# A nanobody against Sphingomonas acylphosphatase

Let's begin with a histidine. It sits on a helix of our target, acylphosphatase from Sphingomonas, amid a mixture of acidic, polar and hydrophobic side chains. That helix and the neighbouring strands form the site for our binder, a nanobody of 118 residues.

Here is the target: MAAHRIIVTGKVQGVGYRNWTVTRARVLGITGYVRNSGKSVEVVVSGDDAEVEKMIQLLHEGPALARVDNVEIHAANDARLKGFTKRLGA

And here is the starting binder: QWQLVESGGGLVQAGGSLRLSCTASGFTVSSNIMGWYRQTAGNEREWVAFIFRGGETKYADSVKGRFTISRDNAKNTVYLQMNSLKPEDTAVYYCATLRKYGYYTYSWGQGTPVTVSS

Folding the sequences together gives this model.
Amino acid sequence: MAAHRIIVTGKVQGVGYRNWTVTRARVLGITGYVRNSGKSVEVVVSGDDAEVEKMIQLLHEGPALARVDNVEIHAANDARLKGFTKRLGA
Amino acid sequence: QWQLVESGGGLVQAGGSLRLSCTASGFTVSSNIMGWYRQTAGNEREWVAFIFRGGETKYADSVKGRFTISRDNAKNTVYLQMNSLKPEDTAVYYCATLRKYGYYTYSWGQGTPVTVSS
Repeated sequence: MAAHRIIVTGKVQGVGYRNWTVTRARVLGITGYVRNSGKSVEVVVSGDDAEVEKMIQLLHEGPALARVDNVEIHAANDARLKGFTKRLGA
Repeated sequence: QWQLVESGGGLVQAGGSLRLSCTASGFTVSSNIMGWYRQTAGNEREWVAFIFRGGETKYADSVKGRFTISRDNAKNTVYLQMNSLKPEDTAVYYCATLRKYGYYTYSWGQGTPVTVSS
């Protein structure tokens, strides 16, 4: 089960994006984390393909106050993550 | 090997319409998330529209109500109907697909330029 590191750019900080992401990931059974990263939001996700694909779809939308301009997707090391949490920014 | 080939771009006056086409080879558009991004000079690409496997569509706020994404599975082609075009829609438009290749990643076409003059 591969992990993905997803970088979301746009008006995505200070708009409830991270909390929104946590809620959606937990409903889908996605493990990983979300954090602010520079001006962007970083989302690391692990889970079954169907749920991960749906999560990527949802990340394009974001909460009502967000404007998502780009969603970059990279491979990530699968750390056998437990739960889905909000982490400190880098 | 896969390929995405965009066509239909060009010069159009504001208020006009264009239809972009994206024909895929090496994979089936109905089995993949398909979409359109655009890029203006000096900026990162921004998403425009996606059509998901089940046919659900999503649009960026800046194009909602003006652009429509659709697909023709028999022709293995995705379309972007662009109406009520504005000068700010001027960009290179890229067809994109989200594919799993060990992990999910985007695959891109070569792009088709659209210029909207005032």

Every structure and binding effect we discuss is computed, and none is measured. Numbering runs sequentially along each chain, without an antibody scheme. Edits are always in the binder, and we compare each mutant with the parent sequence, meaning the best design so far.

## 1. Tyr106Ser

In CDR3, Tyr106 hydrogen-bonds to the target's His60 and rests against its Ile73. Suppose we shrink it to serine.

The predicted interaction with the target suffers badly, and no reliable bound arrangement emerges. Serine is probably too short to span helix and strand.

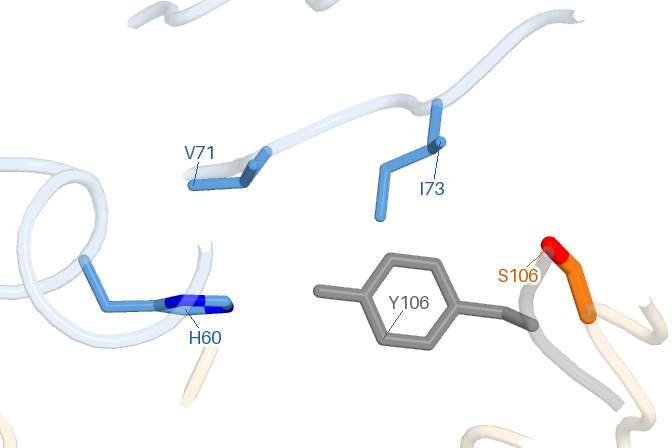
Tyr106Ser overlaid on the parent's pose, with the old side chain gray, the new one orange, and target His60, Val71 and Ile73 blue. The close-ups each come from a single predicted structure, whose polar contacts are dashed; the text goes by what most predictions agree on, which may be fewer bonds.

## 2. Tyr104Glu

Nearby, Tyr104 lies against target His4, Val52, Glu53 and Ile56. Its backbone hydrogen-bonds to His4, and it also bonds to the target backbone at Asp49. We make it glutamate.

As a result, predicted affinity falls sharply, and the binder cannot be placed with confidence. Plausibly, we have both removed a well-packed ring and pushed negative charge toward acidic neighbours.

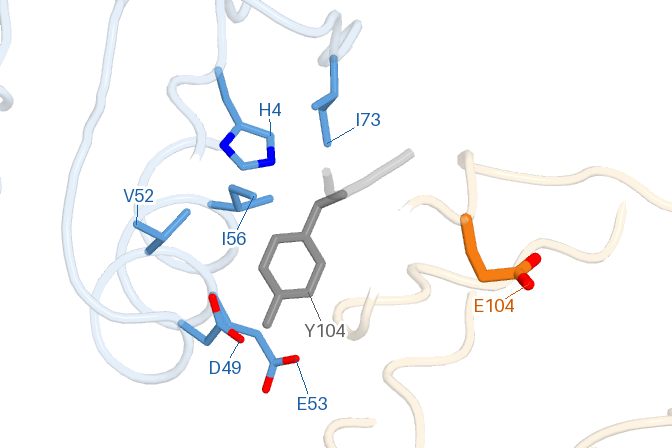
Tyr104Glu on the parent's pose, among target His4, Asp49, Val52, Glu53 and Ile56.

## 3. Phe52Ser and Lys58Ser

In CDR2, Phe52 leans on target Gln57, and Lys58 forms a salt bridge with target Glu61. Both become serine.

Against the parent sequence, modelled binding is far stronger, and we carry both edits forward. Ser52 only grazes Gln57, while Ser58 touches and hydrogen-bonds to Glu61. Binder Tyr37 and Glu44 gain hydrogen bonds to target His60 and Asn70, respectively. Smaller side chains may let the binder settle closer, though we cannot credit either edit alone.

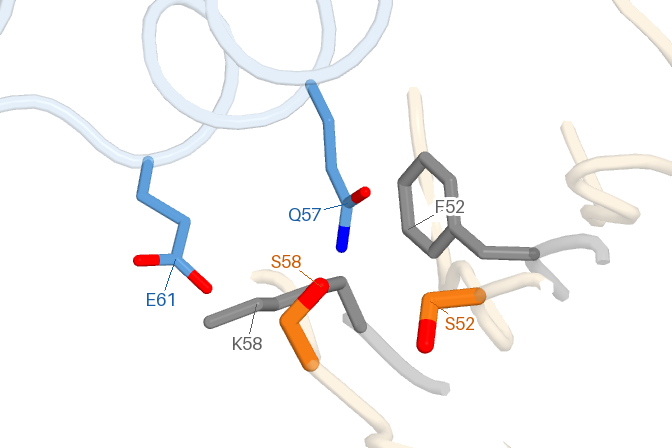
Phe52Ser and Lys58Ser beside target Gln57 and Glu61.

## 4. Ile33Arg and Ser58Lys

Ile33, in CDR1, contacts target Glu53 and Gln57. We make it arginine and return Ser58, the partner of target Glu61, to lysine.

The computed interaction suffers greatly, leaving no dependable pose. Long, charged side chains may crowd the helix, but their effects are not separated here.

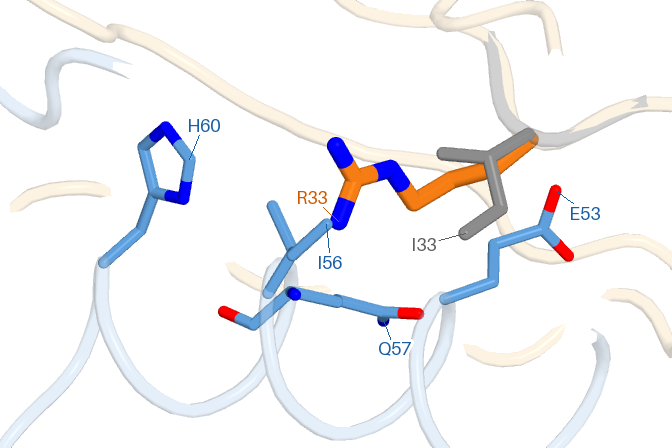
Ile33Arg on the parent's pose, facing target Glu53, Ile56, Gln57 and His60.

## 5. Ile33Arg and Tyr103His

Now we pair that arginine with histidine in place of CDR3's Tyr103, which covers target His4, Ile73, His74 and Ala75.

With these edits, expected affinity drops steeply, again without a trustworthy pose. Arginine is common to both mutants and so falls under suspicion, although we have not seen it alone.

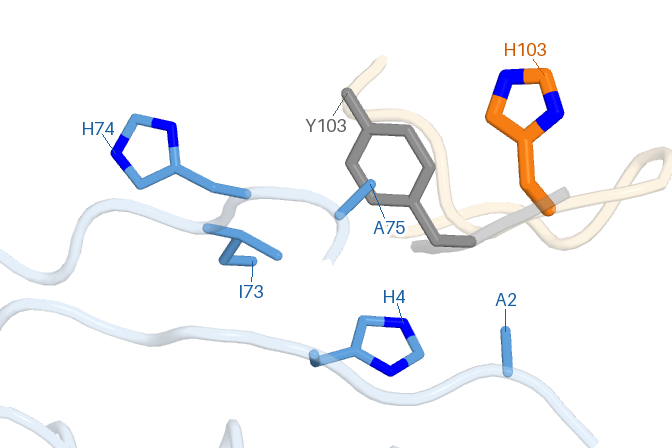
Tyr103His on the parent's pose, near target His4, Ile73, His74 and Ala75.

## 6. Tyr103Asn

What if we edit only Tyr103, putting asparagine over that patch of target strands?

Compared with the parent sequence, predicted binding is weaker. Asn103 hydrogen-bonds to target His4 and the His74 backbone, and still touches His74 and Ala75, while binder Tyr104 loses its backbone bond to His4. The new polar contacts apparently cannot replace a broad ring.

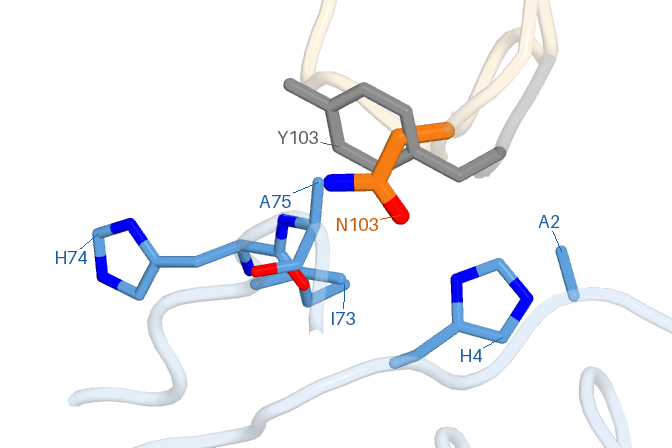
Tyr103Asn with target His4, Ile73, His74 and Ala75.

## 7. Phe50His

Back in CDR2, Phe50 presses against target Gln57 and His60. Histidine offers a smaller, more polar ring.

The modelled interaction suffers. His50 keeps contact with His60 but loses Gln57, and binder Tyr106 loses a hydrogen bond to the target's Val71 backbone. This position may prefer a nonpolar surface.

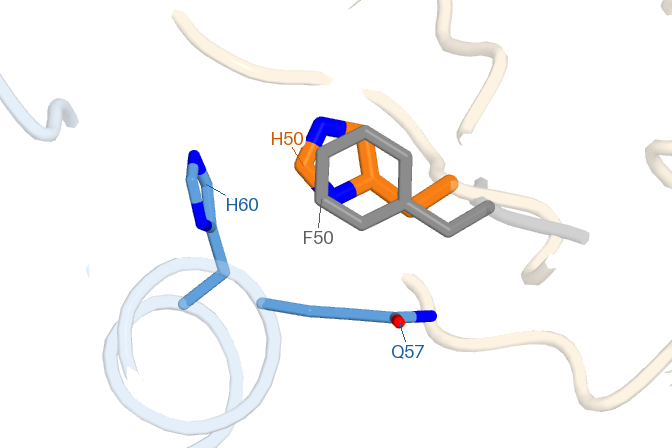
Phe50His beside target Gln57 and His60.

## 8. Tyr103Arg

We return to Tyr103, spread over the target's strands, and substitute a long, positively charged arginine.

Predicted affinity decreases as a result. Arg103 reaches target His4 and Ala75 but gives up Ile73 and His74, suggesting that a flexible chain covers this patch less well than tyrosine.

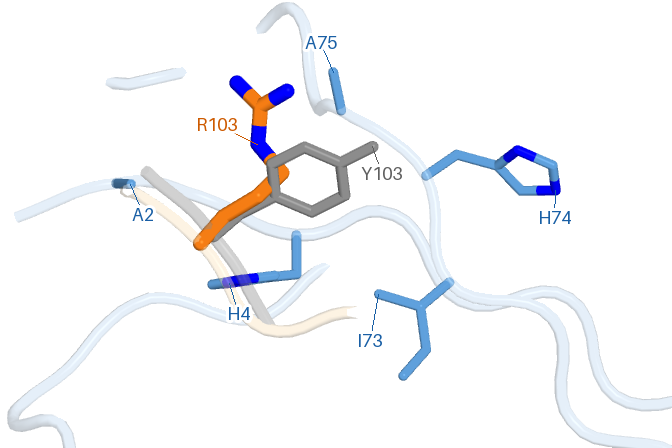
Tyr103Arg near target His4, Ile73, His74 and Ala75.

## 9. Tyr103Ser and Tyr106Phe

Here the same Tyr103 becomes serine, and Tyr106 becomes phenylalanine. In the parent sequence, Tyr106 touches target His60 and Ile73 and hydrogen-bonds to His60 and the Val71 backbone.

This mutant is computed to bind more weakly than its parent. Ser103 retains only target Ala75, while Phe106 keeps its packing but, lacking a hydroxyl, loses the hydrogen bonds. Either loss could contribute.

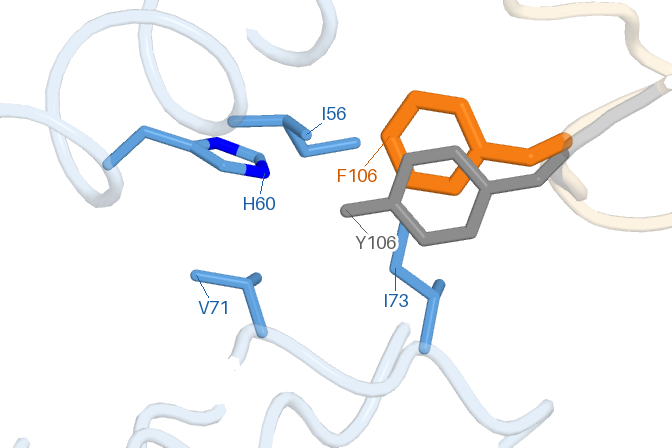
Tyr106Phe among target Ile56, His60, Val71 and Ile73.

## 10. Phe50Asn

Next we replace Phe50, the ring against target Gln57 and His60, with a small amide.

The predicted interaction suffers. Asn50 scarcely reaches His60, and binder Tyr106 also stops packing against that histidine. As with Phe50His, a polar replacement seems to support this region poorly.

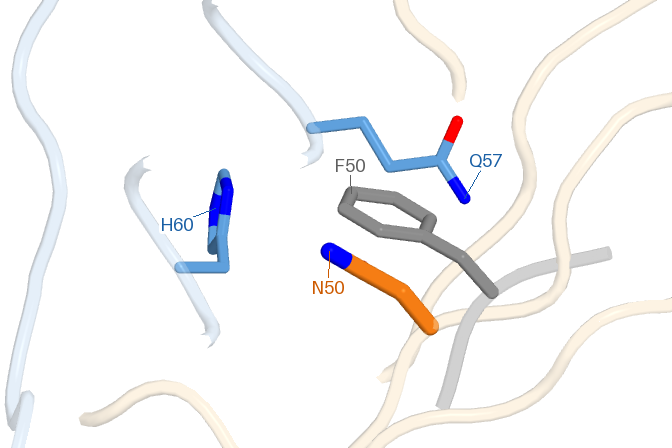
Phe50Asn beside target Gln57 and His60.

## 11. Leu98Lys

Leu98, in CDR3, makes a hydrophobic contact with target Ile56. We swap it for lysine.

With this edit, computed affinity decreases, and the binder adopts a different pose. Lys98 touches target Ala2 and forms a salt bridge with target Asp49. The charge probably finds its partner at the expense of the original fit.

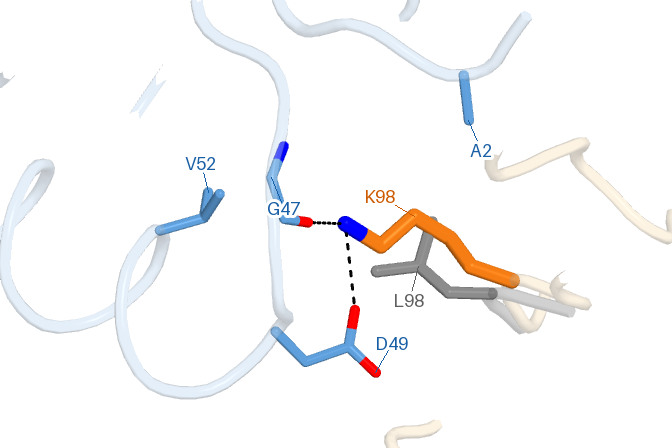
Leu98Lys with the parent overlaid on the new pose, near target Ala2, Gly47, Asp49 and Val52.

## 12. Tyr106Ser

We revisit Tyr106Ser, now with the CDR2 serines in place. The tyrosine here links target His60 with Val71 and Ile73.

Relative to the parent sequence, expected binding is far weaker, and the binder's placement is uncertain. The remodelled CDR2 apparently cannot compensate for losing that link.

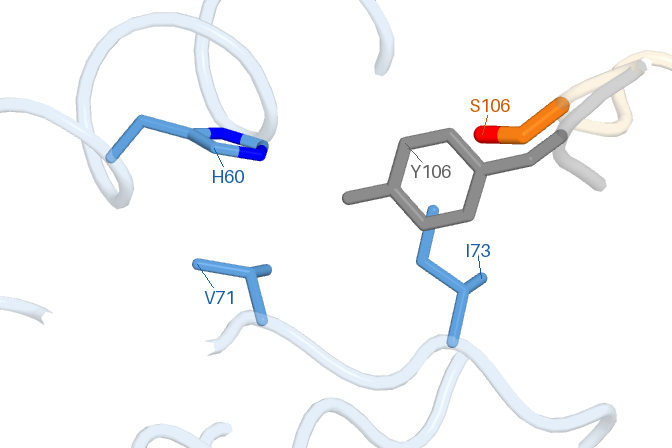
Tyr106Ser on the parent's pose, with target His60, Val71 and Ile73.

## 13. Tyr104Val

Tyr104 nestles among target His4, Asp49, Val52, Glu53 and Ile56. This time we try valine, which is uncharged and hydrophobic.

The modelled interaction suffers severely, with no convincing pose. Since valine and glutamate both fare badly, charge is unlikely to be the whole story. Tyrosine's reach, ring and hydroxyl may all matter.

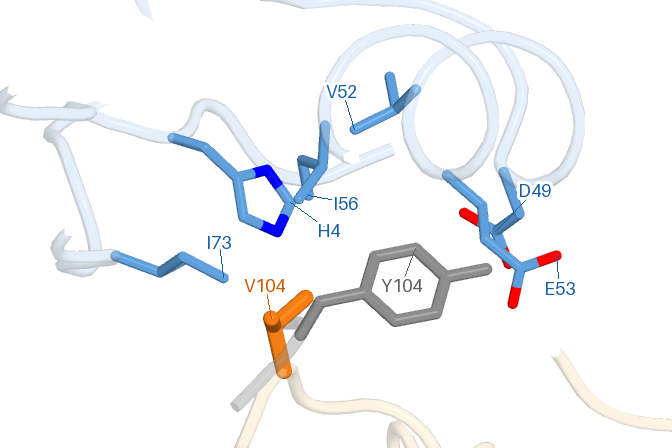
Tyr104Val on the parent's pose, among target His4, Asp49, Val52, Glu53 and Ile56.

## 14. Ile33Lys and Lys100Asn

Ile33, against target Glu53 and Gln57, becomes lysine. Meanwhile CDR3's Lys100, which forms a salt bridge with target Asp49, becomes asparagine.

Together the edits cut predicted affinity drastically, and we have no reliable complex to inspect. Asparagine cannot keep the salt bridge, and positive charge at position 33 is again suspect, but we cannot divide the blame.

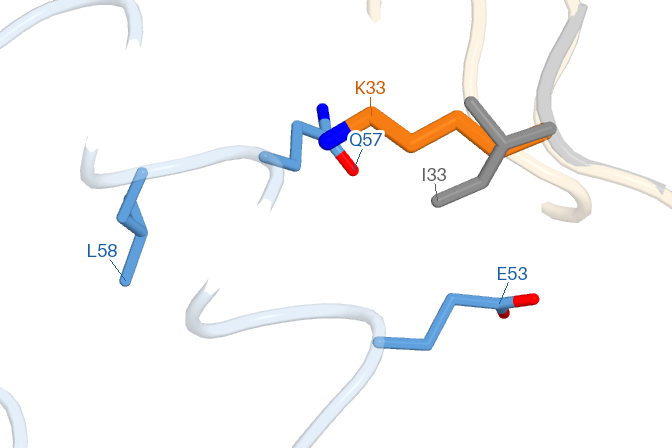
Ile33Lys on the parent's pose, near target Glu53, Gln57 and Leu58.

## 15. Tyr103Gln

Glutamine is a longer amide than asparagine. We put it where Tyr103 meets target His4, Ile73, His74 and Ala75.

Against the parent sequence, computed binding is weaker. Gln103 touches target Ala2, His4 and Ala75 and hydrogen-bonds to the backbone at Ala3 and Ala75, but leaves Ile73 and His74. Once more, tyrosine's coverage seems worth more than added hydrogen bonds.

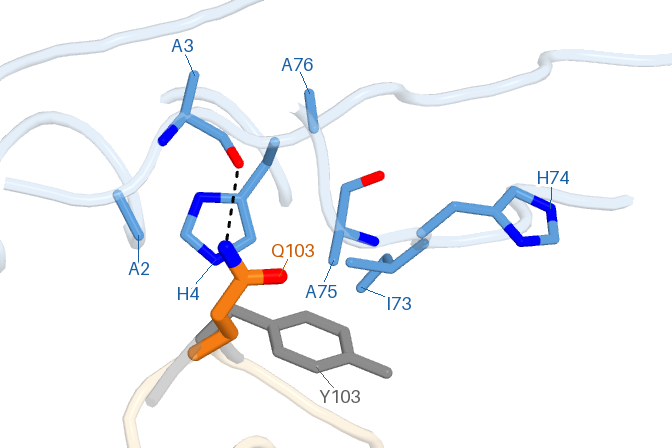
Tyr103Gln with target Ala2, Ala3, His4, Ile73, His74 and Ala75.

## 16. Ser58Thr and Tyr106Trp

Now we enlarge two residues. Ser58, bonded to target Glu61, becomes threonine, and Tyr106, bonded to target His60 and Val71, becomes tryptophan.

The interaction is predicted to suffer. Thr58 hardly meets Glu61. Trp106 preserves the packing and the Val71 backbone bond but loses the hydrogen bond to His60. Either change might account for the decline.

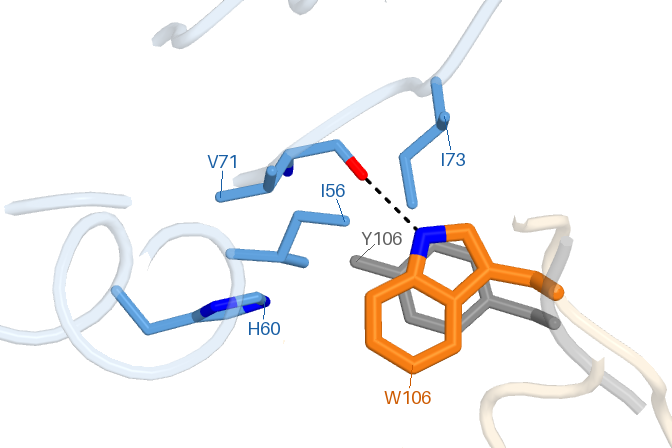
Tyr106Trp among target Ile56, His60, Val71 and Ile73.

## 17. Phe50Ile

We exchange Phe50, still resting on target Gln57 and His60, for a branched isoleucine.

As a result, predicted affinity increases, and this mutant becomes the parent sequence. Ile50 keeps both neighbours, while the binder's framework Trp47 gains packing and a hydrogen bond at target Val68. Other contacts disappear, including a salt bridge from binder Glu56 to target Lys54, so the explanation is incomplete. Perhaps a compact, nonpolar side chain lets Trp47 settle better.

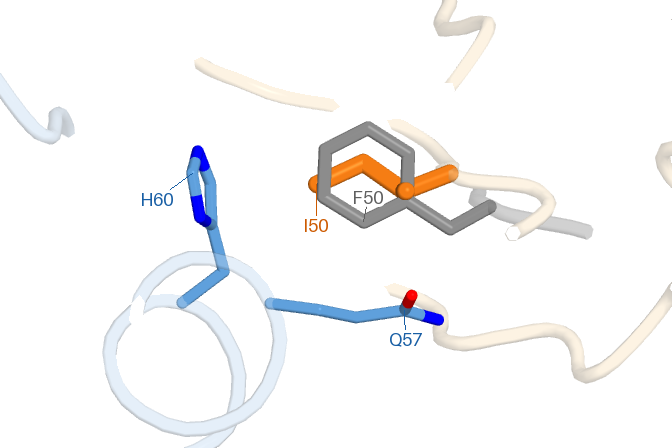
Phe50Ile beside target Gln57 and His60.

## 18. Tyr104Lys

In the new parent sequence, Tyr104 contacts target His4, Asp49, Val52 and Glu53, with hydrogen bonds to His4 and Glu53. We put a positively charged lysine there.

Next to its parent, this mutant is expected to bind far more weakly, and no clear pose emerges. Even a charge complementary to the nearby acids seems no substitute for tyrosine's shape.

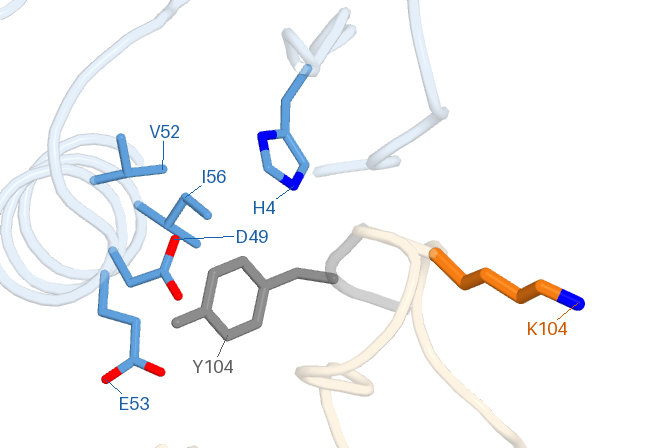
Tyr104Lys on the parent's pose, among target His4, Asp49, Val52, Glu53 and Ile56.

## 19. Ile33Trp

Ile33 now only brushes target Glu53. We replace it with a bulky tryptophan.

The predicted interaction benefits, and we keep the edit. Trp33 lies along target Glu53, Gln57 and His60, and binder Arg53 gains packing against target Glu53. The broad, uncharged ring probably fills space along successive turns of the helix.

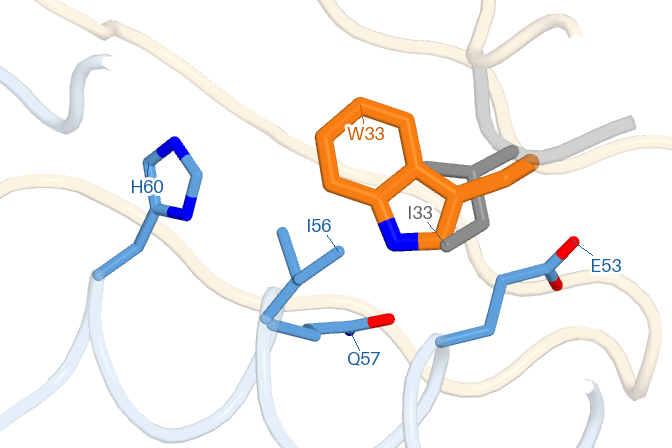
Ile33Trp facing target Glu53, Ile56, Gln57 and His60.

## What this target wants from a binder

The best design overall carries Ile33Trp, Phe50Ile, Phe52Ser and Lys58Ser. It has a confidently modelled interface and is predicted to bind far better than the start.

Here is its sequence: QWQLVESGGGLVQAGGSLRLSCTASGFTVSSNWMGWYRQTAGNEREWVAIISRGGETSYADSVKGRFTISRDNAKNTVYLQMNSLKPEDTAVYYCATLRKYGYYTYSWGQGTPVTVSS

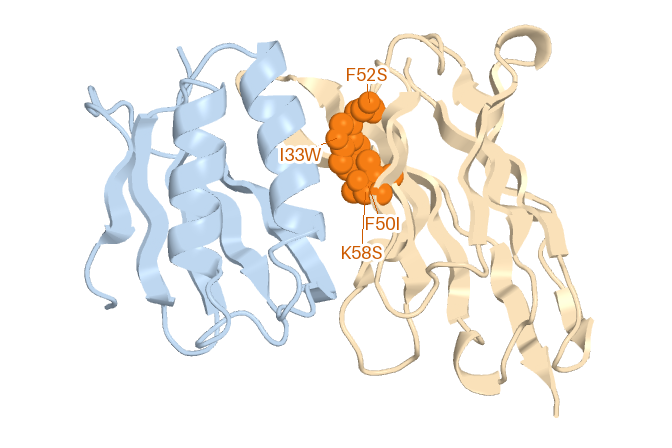
The final complex, with the target pale blue, the binder pale orange, and side chains that differ from the start as orange spheres.

Above all, the predictions favor keeping the binder's CDR3 tyrosines at the interface: Tyr104 between the target's His4 and helix, Tyr106 joining target His60 to the adjacent strand, and Tyr103 covering the strands. Beside them, binder Leu98 supplies a nonpolar partner for target Ile56, and binder Lys100 pairs with target Asp49, though that bridge is never tested alone.

Along the helix, they favor a large aromatic at binder position 33, a branched hydrophobic residue at 50, and small serines at 52 and 58, judged as a pair. Binder Tyr37 and Trp47 add framework contacts around target His60.

They argue against polar residues at binder position 50, lysine at 98, trading the tyrosines for small or charged side chains and, less certainly, positive charge at 33. On this target, the predictions favor a close fit, and a new hydrogen bond or salt bridge does not appear to repay the packing given up to make it.